Minibinder variants against small ribosomal subunit protein uS8

Target, bacterial small ribosomal subunit protein uS8: MAQRNSSNKKSKLTRTKRPRLGTPAVSDPIADMLTRIRNAAMAKHLEVNVPVSKMKTEIASILLREGYIRGFQLVDRGRQLRIRLKYDSRRQPAISGLKRVSRPGRRVYARHEELPRVLGGLGVAILSTSQGVVTAKDATHKGIGGELVGYIW

Starting binder: MKEVRVEVRLSEPGDFKILKVKVDDETIYVLVELSADGKAKVTSSSNKDYKFTVIINGKEVEVQ

A model of the two together, with the target as the first chain:
Amino acid sequence: MAQRNSSNKKSKLTRTKRPRLGTPAVSDPIADMLTRIRNAAMAKHLEVNVPVSKMKTEIASILLREGYIRGFQLVDRGRQLRIRLKYDSRRQPAISGLKRVSRPGRRVYARHEELPRVLGGLGVAILSTSQGVVTAKDATHKGIGGELVGYIW
Amino acid sequence: MKEVRVEVRLSEPGDFKILKVKVDDETIYVLVELSADGKAKVTSSSNKDYKFTVIINGKEVEVQ
Repeated sequence: MAQRNSSNKKSKLTRTKRPRLGTPAVSDPIADMLTRIRNAAMAKHLEVNVPVSKMKTEIASILLREGYIRGFQLVDRGRQLRIRLKYDSRRQPAISGLKRVSRPGRRVYARHEELPRVLGGLGVAILSTSQGVVTAKDATHKGIGGELVGYIW
Repeated sequence: MKEVRVEVRLSEPGDFKILKVKVDDETIYVLVELSADGKAKVTSSSNKDYKFTVIINGKEVEVQ
């Protein structure tokens, strides 16, 4: 078990999670990401930025793989994840909707056989598992469950 | 299949870094995480079928 006073476990307050000056505290950073994406898509913006994190990067990778976004990159010296939104020829967003399911204070877990279908299987459910962030389809093939992060359609 | 080599320093299991990597005329972003079993987990900003060779702390590790 890691102790309190060495290496990447820097002593004192160097490990505090307080927001930086000028950065508001966000109680659910994943809900914030999904809300920003939805709002940008409804406004027909080309891109949207969110503060970077491992989980947000993993979610963005799923969105890209499943055809919902055009890509993503790091901007602002690696502090922001810029997500390039995808539209069809009629300027309708590839993302029709997003829903946050599991939240801080009320976590939702599911076994792979309990995973709901989105729009009769036309959408994607995202899980956070011991093997990383995956789709419900991937989780089913691997025989694992996890925390149900949200849905995309 | 294009092979992409990434090198990173990661101290503890669960540590990760996101690297900007130029491959031919494309720039991609690669998340590399050190797993508890000493392997690497790789997440990419590209749909192309790259083969990632990962070096952590000077040692090539298996990609899971």

All complexes described here were modelled, and the binding outcomes are predictions drawn from them rather than measurements.

Round 1 made Leu31Ser, Ser44Glu and Ser45Tyr in the starting binder, the initial template. Leu31 had rested against target Lys54 and Thr57, Ser44 had a backbone hydrogen bond to target Ser61, and Ser45 touched target Phe72. The variant ranked worse and could not be placed reliably. Loss of leucine's nonpolar surface may have contributed.

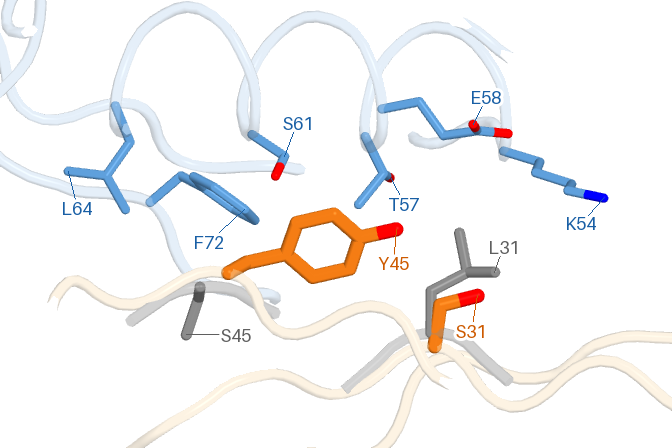
Ser45Tyr and Leu31Ser near target Lys54, Thr57 and Phe72, with old side chains gray, new ones orange and target residues blue. The close-ups each come from a single predicted structure, whose polar contacts are dashed; the text goes by what most predictions agree on, which may be fewer bonds.

Round 2 combined Glu12Gly, Ser44Leu and Ser46Glu. Ser44 was hydrogen-bonded to target Ser61, while in the binder's loops Glu12 had no steady contact and Ser46 grazed target Leu64. Predicted affinity fell. No dependable binding geometry emerged, leaving the cause unclear.

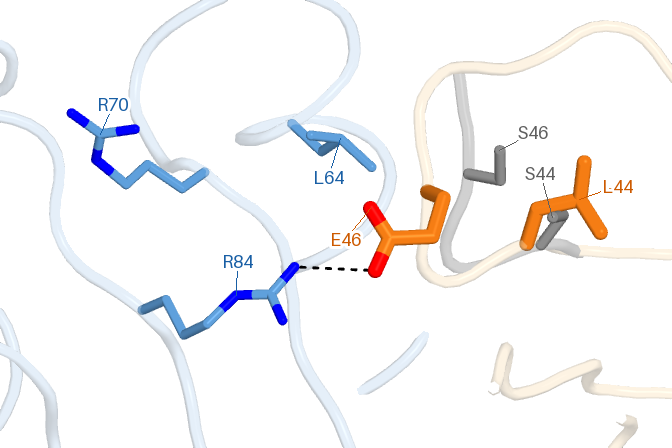
Ser44Leu and Ser46Glu with target Leu64, Arg70 and Arg84.

Round 3 put Tyr29Phe and Leu31Phe into strand 3, where Tyr29 lay against target Gln73 and Leu74, and Leu31 against target Lys54 and Thr57. The pair scored below the template, with no trustworthy placement. Either the missing hydroxyl or the added bulk could have been responsible.

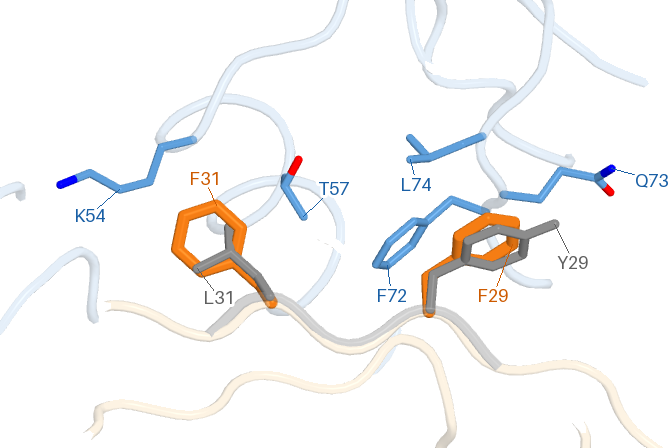
Tyr29Phe and Leu31Phe overlaid on the template's pose, near target Lys54, Thr57, Gln73 and Leu74.

Round 4 paired Phe16Ile with Leu31Phe, replacing side chains that both touched target Lys54. The modelled interface deteriorated and its geometry became uncertain. A ring may fit poorly at position 31, although the smaller side chain at 16 could also have weakened packing.

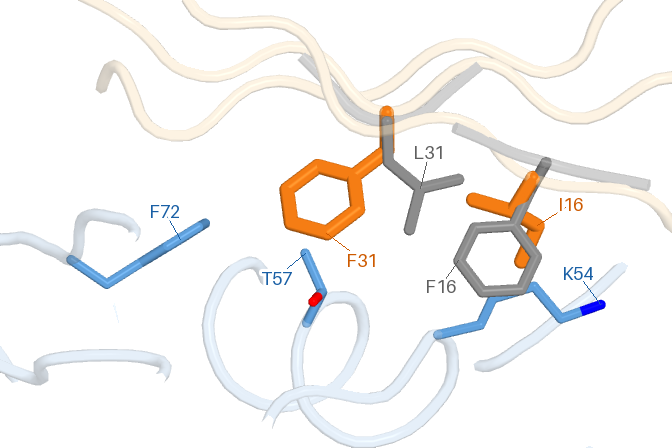
Leu31Phe and Phe16Ile overlaid on the template's pose, near target Lys54 and Thr57.

Round 5 introduced Ser44Thr, at the backbone hydrogen bond to target Ser61, and Thr53Ile, at a strand 5 position without steady target contact. The variant ranked far better and became the template. The binder shifted, keeping the hydrogen bond and bringing its Thr43 against target Glu58, while Ile53 remained out of steady contact. Both new residues are beta-branched and suit strands, so they may have steadied the sheet, but neither was tested alone.

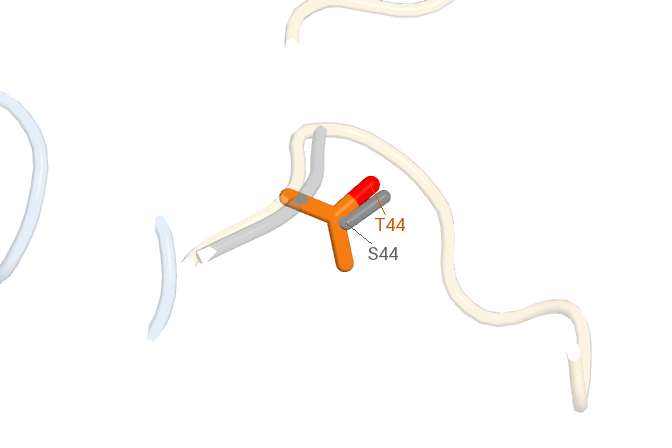
Ser44Thr, with no target residue near enough to be drawn.

Round 6 tested Tyr29Met and Lys41Tyr. Tyr29 touched target Gln73 and Leu74 and now hydrogen-bonded to the latter's backbone. Lys41, on strand 4, formed a salt bridge with target Glu58 and touched target Gly132. Predicted affinity fell sharply, and the binder had no reliable placement. The likely costs were the tyrosine's ring and hydroxyl and the lysine's positive charge.

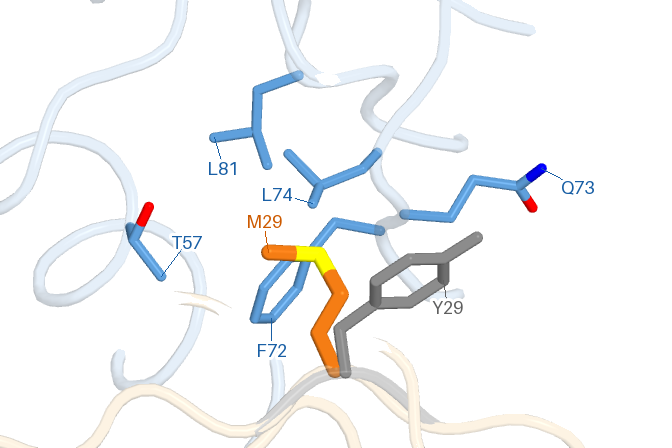
Tyr29Met near target Phe72, Gln73 and Leu74.

Round 7 brought together Glu3Arg, Phe16Trp and Tyr29Thr. Glu3, on strand 1, had no steady target partner; Phe16, on strand 2, touched target Lys54; and Tyr29 met target Gln73 and Leu74. This variant scored above the template and replaced it. Trp16 covered target Ser53 as well as Lys54, Thr29 lay against target Phe72 and Leu74 without the hydrogen bond, and Arg3 found no partner. Binder Lys20 and Leu31 gained contacts with target Leu74 and Glu58, respectively, while binder Thr43 and Asn47 lost their packing. The broader indole ring is a plausible source of the gain, though its effect was not isolated.

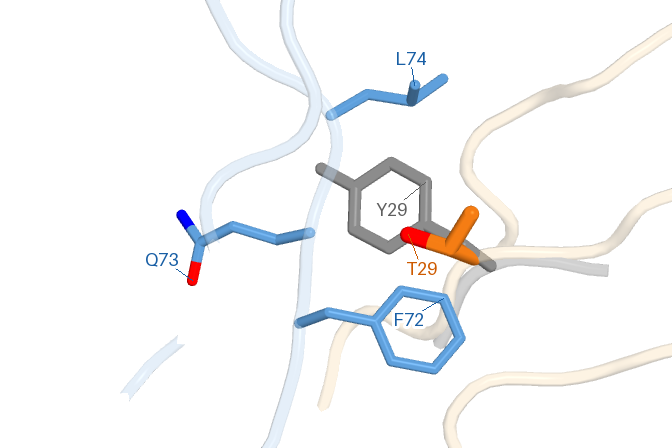
Tyr29Thr beside target Phe72, Gln73 and Leu74.

Round 8 made Glu33Arg and Asn47Asp. Glu33, on strand 3, formed a salt bridge with target Lys54 while lying near the like-charged target Glu58, and loop residue Asn47 brushed target Leu64 and Arg65. The mutations were predicted to diminish binding greatly, and no convincing complex formed. Placing a positive charge opposite the lysine probably turned attraction into repulsion.

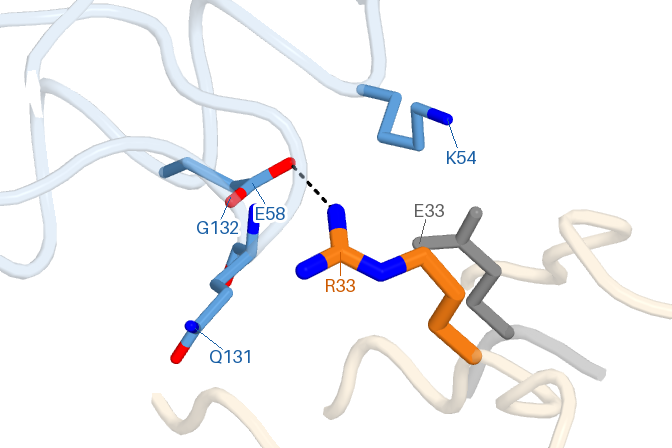
Glu33Arg with target Lys54, Glu58, Gln131 and Gly132.

In round 9, Glu33Lys replaced the same partner of target Lys54, and Ser46Ala changed a residue that skimmed target Leu64. The variant ranked far worse. Lys33 sat close to target Lys54, and Ala46 made no steady contact. Any attraction to the nearby target Glu58 apparently could not make up for the lost salt bridge.

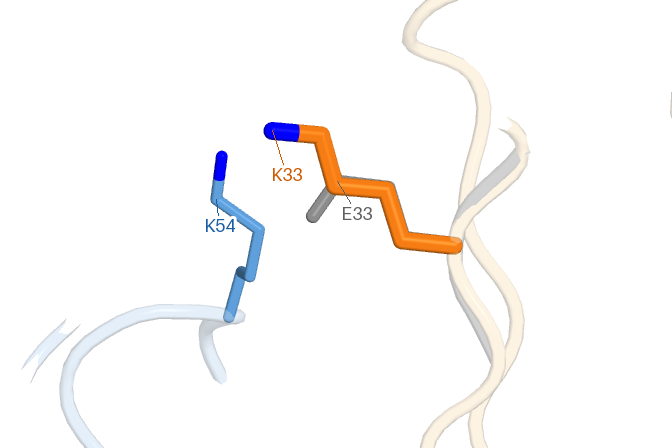
Glu33Lys beside target Lys54, with the old binder overlaid on the new pose.

Round 10 combined Ile18Asn with Glu33Asp. Ile18, on strand 2, lay against target Thr57 and Leu74, and Glu33 paired with target Lys54. The modelled interface deteriorated markedly. Yet Asp33 kept the salt bridge, and Asn18 kept both neighbours and added a hydrogen bond to target Thr57, so the contacts alone did not explain the result. Burying a polar amide may have been costly, or the shorter acid may have paired less comfortably.

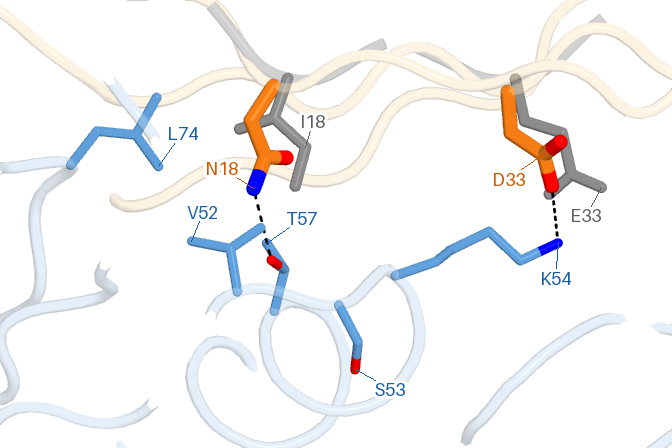
Ile18Asn and Glu33Asp near target Lys54, Thr57 and Leu74.

Round 11 tried Thr29Trp and Asn47Lys, where Thr29 touched target Phe72 and Leu74 and Asn47 only just reached target Leu64 and Arg65. The variant scored below the template. Trp29 met target Gln73 and Leu74, and Lys47 met target Leu64, but the binder shifted, taking its Lys20 off target Leu74 and its Leu31 off target Glu58. Accommodating the larger side chains may have cost packing elsewhere.

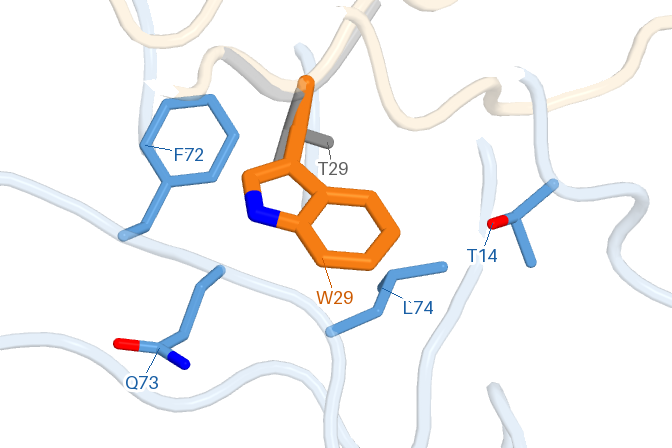
Thr29Trp near target Phe72, Gln73 and Leu74, with the old binder overlaid on the new pose.

Round 12 comprised Lys20Thr, Leu31Phe and Glu33Gln. Lys20, on strand 2, touched target Leu74 and hydrogen-bonded to its backbone; Leu31 contacted target Lys54, Thr57 and Glu58; and Glu33 held its salt bridge. Predicted affinity fell steeply, with no credible placement. Neutralizing the acid and crowding position 31 were both plausible causes, as was shortening the lysine.

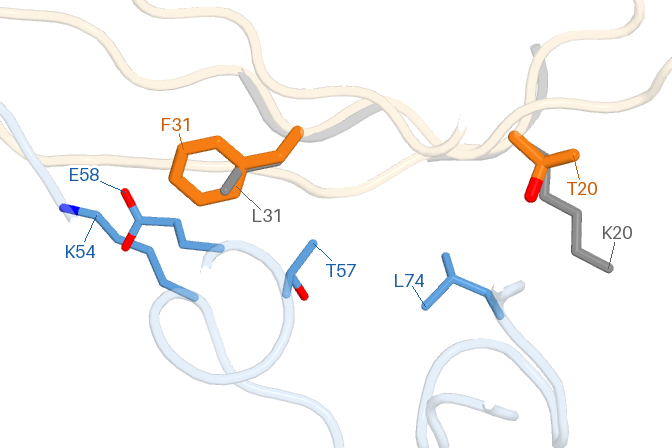
Leu31Phe and Lys20Thr overlaid on the template's pose, near target Lys54, Thr57, Glu58 and Leu74.

Round 13 made Thr29Tyr and Thr44Ala. Thr29 rested on target Phe72 and Leu74, and Thr44 had the backbone hydrogen bond to target Ser61. The modelled interface improved, and the variant became the template. Tyr29 again lay against target Gln73 and Leu74, while Ala44 only grazed target Ser61 and Phe72. Binder Asn47 settled against target Leu64 and hydrogen-bonded to its backbone, although the contacts that binder Lys20 and Leu31 had gained in round 7 were lost. The tyrosine ring and the closer loop may have outweighed these losses, and the hydrogen bond at position 44 appeared dispensable.

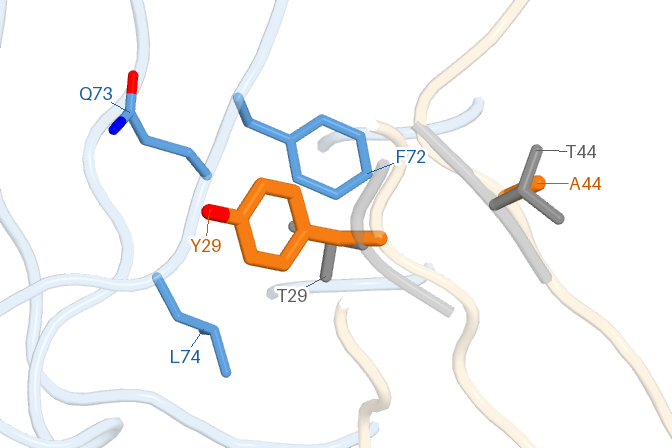
Thr29Tyr and Thr44Ala with target Phe72, Gln73 and Leu74.

Round 14 applied Glu33Gln, at the salt bridge to target Lys54, and Ser45Val, at the loop contact with target Phe72. The variant scored far below the template and could not be positioned with confidence. Glutamine is about the size of glutamate, which suggested that the charge mattered, although valine may also have crowded the loop.

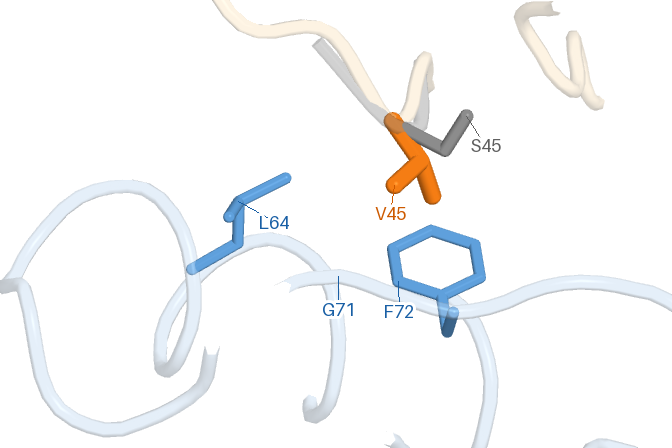
Ser45Val overlaid on the template's pose, near target Leu64, Gly71 and Phe72.

Round 15 introduced Trp16Gln, Ile18Met and Glu33Trp. Trp16 had covered target Ser53 and Lys54, Ile18 had touched target Thr57 and Leu74, and Glu33 had paired with target Lys54. The set was predicted to diminish binding severely, and its placement was uncertain. The target lysine probably lost its aromatic cover and its countercharge together.

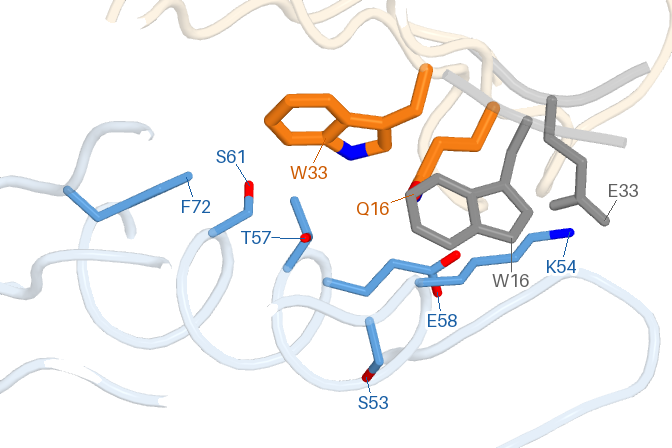
Trp16Gln and Glu33Trp near target Ser53, Lys54, Thr57 and Glu58.

Round 16 paired Ile18Met, at the contact with target Thr57 and Leu74, with Lys41Met, at the salt bridge to target Glu58. The variant ranked far worse. Met18 kept the same neighbours and binder Thr43 reached target Thr57, but Met41 lay against target Gln131 instead of Glu58. The lost ion pair was the most evident explanation, though a more flexible side chain at 18 may have contributed.

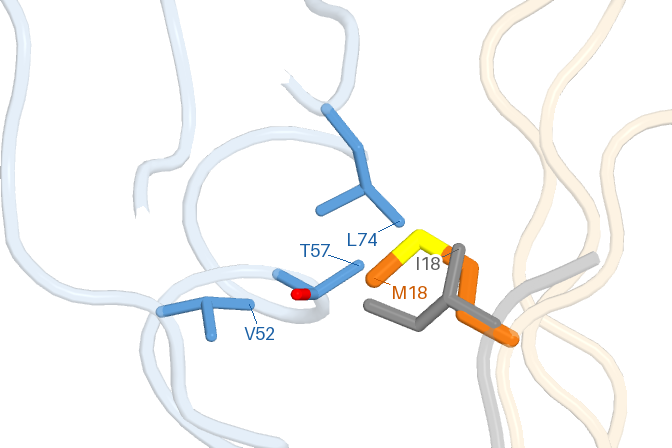
Ile18Met near target Val52, Thr57 and Leu74.

The best design overall came from round 13. It differed from the start by Glu3Arg, Phe16Trp, Ser44Ala and Thr53Ile, ranked far better than the start, and had a confidently predicted interface.

Its sequence: MKRVRVEVRLSEPGDWKILKVKVDDETIYVLVELSADGKAKVTASSNKDYKFIVIINGKEVEVQ

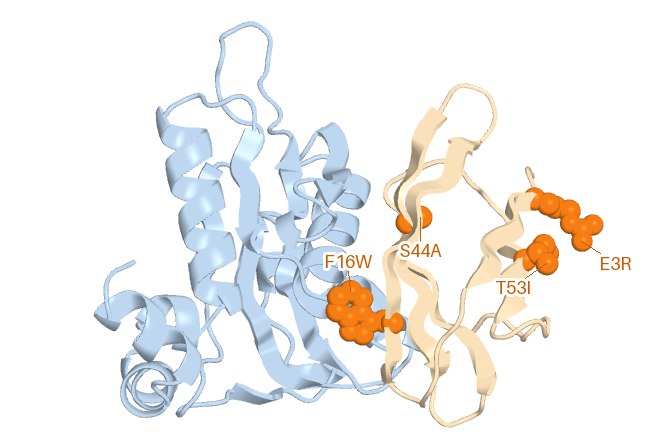
The whole final complex, with the target pale blue, the binder pale orange and side chains that differ from the start as orange spheres.

The predictions favored a binder sheet that combined nonpolar packing with complementary charges. Target Lys54 was best met by a broad aromatic ring at binder position 16, leucine at 31 and glutamate at 33, and target Glu58 by lysine at 41. Isoleucine at 18 and tyrosine at 29 covered the patch around target Leu74, although threonine at 29 also appeared in an improved variant. In the binder's loop, Ser45 met target Phe72 and Asn47 bonded to the backbone of target Leu64. The better designs also carried threonine or alanine at 44 and isoleucine at 53, whose contributions may have been indirect.

The predictions disfavored variants that removed or reversed the charge at 33, removed it at 41, placed phenylalanine or serine at 31, or put asparagine or methionine at 18. Because every round changed more than one residue, these preferences remain inferences, the most consistent being to keep a glutamate opposite target Lys54.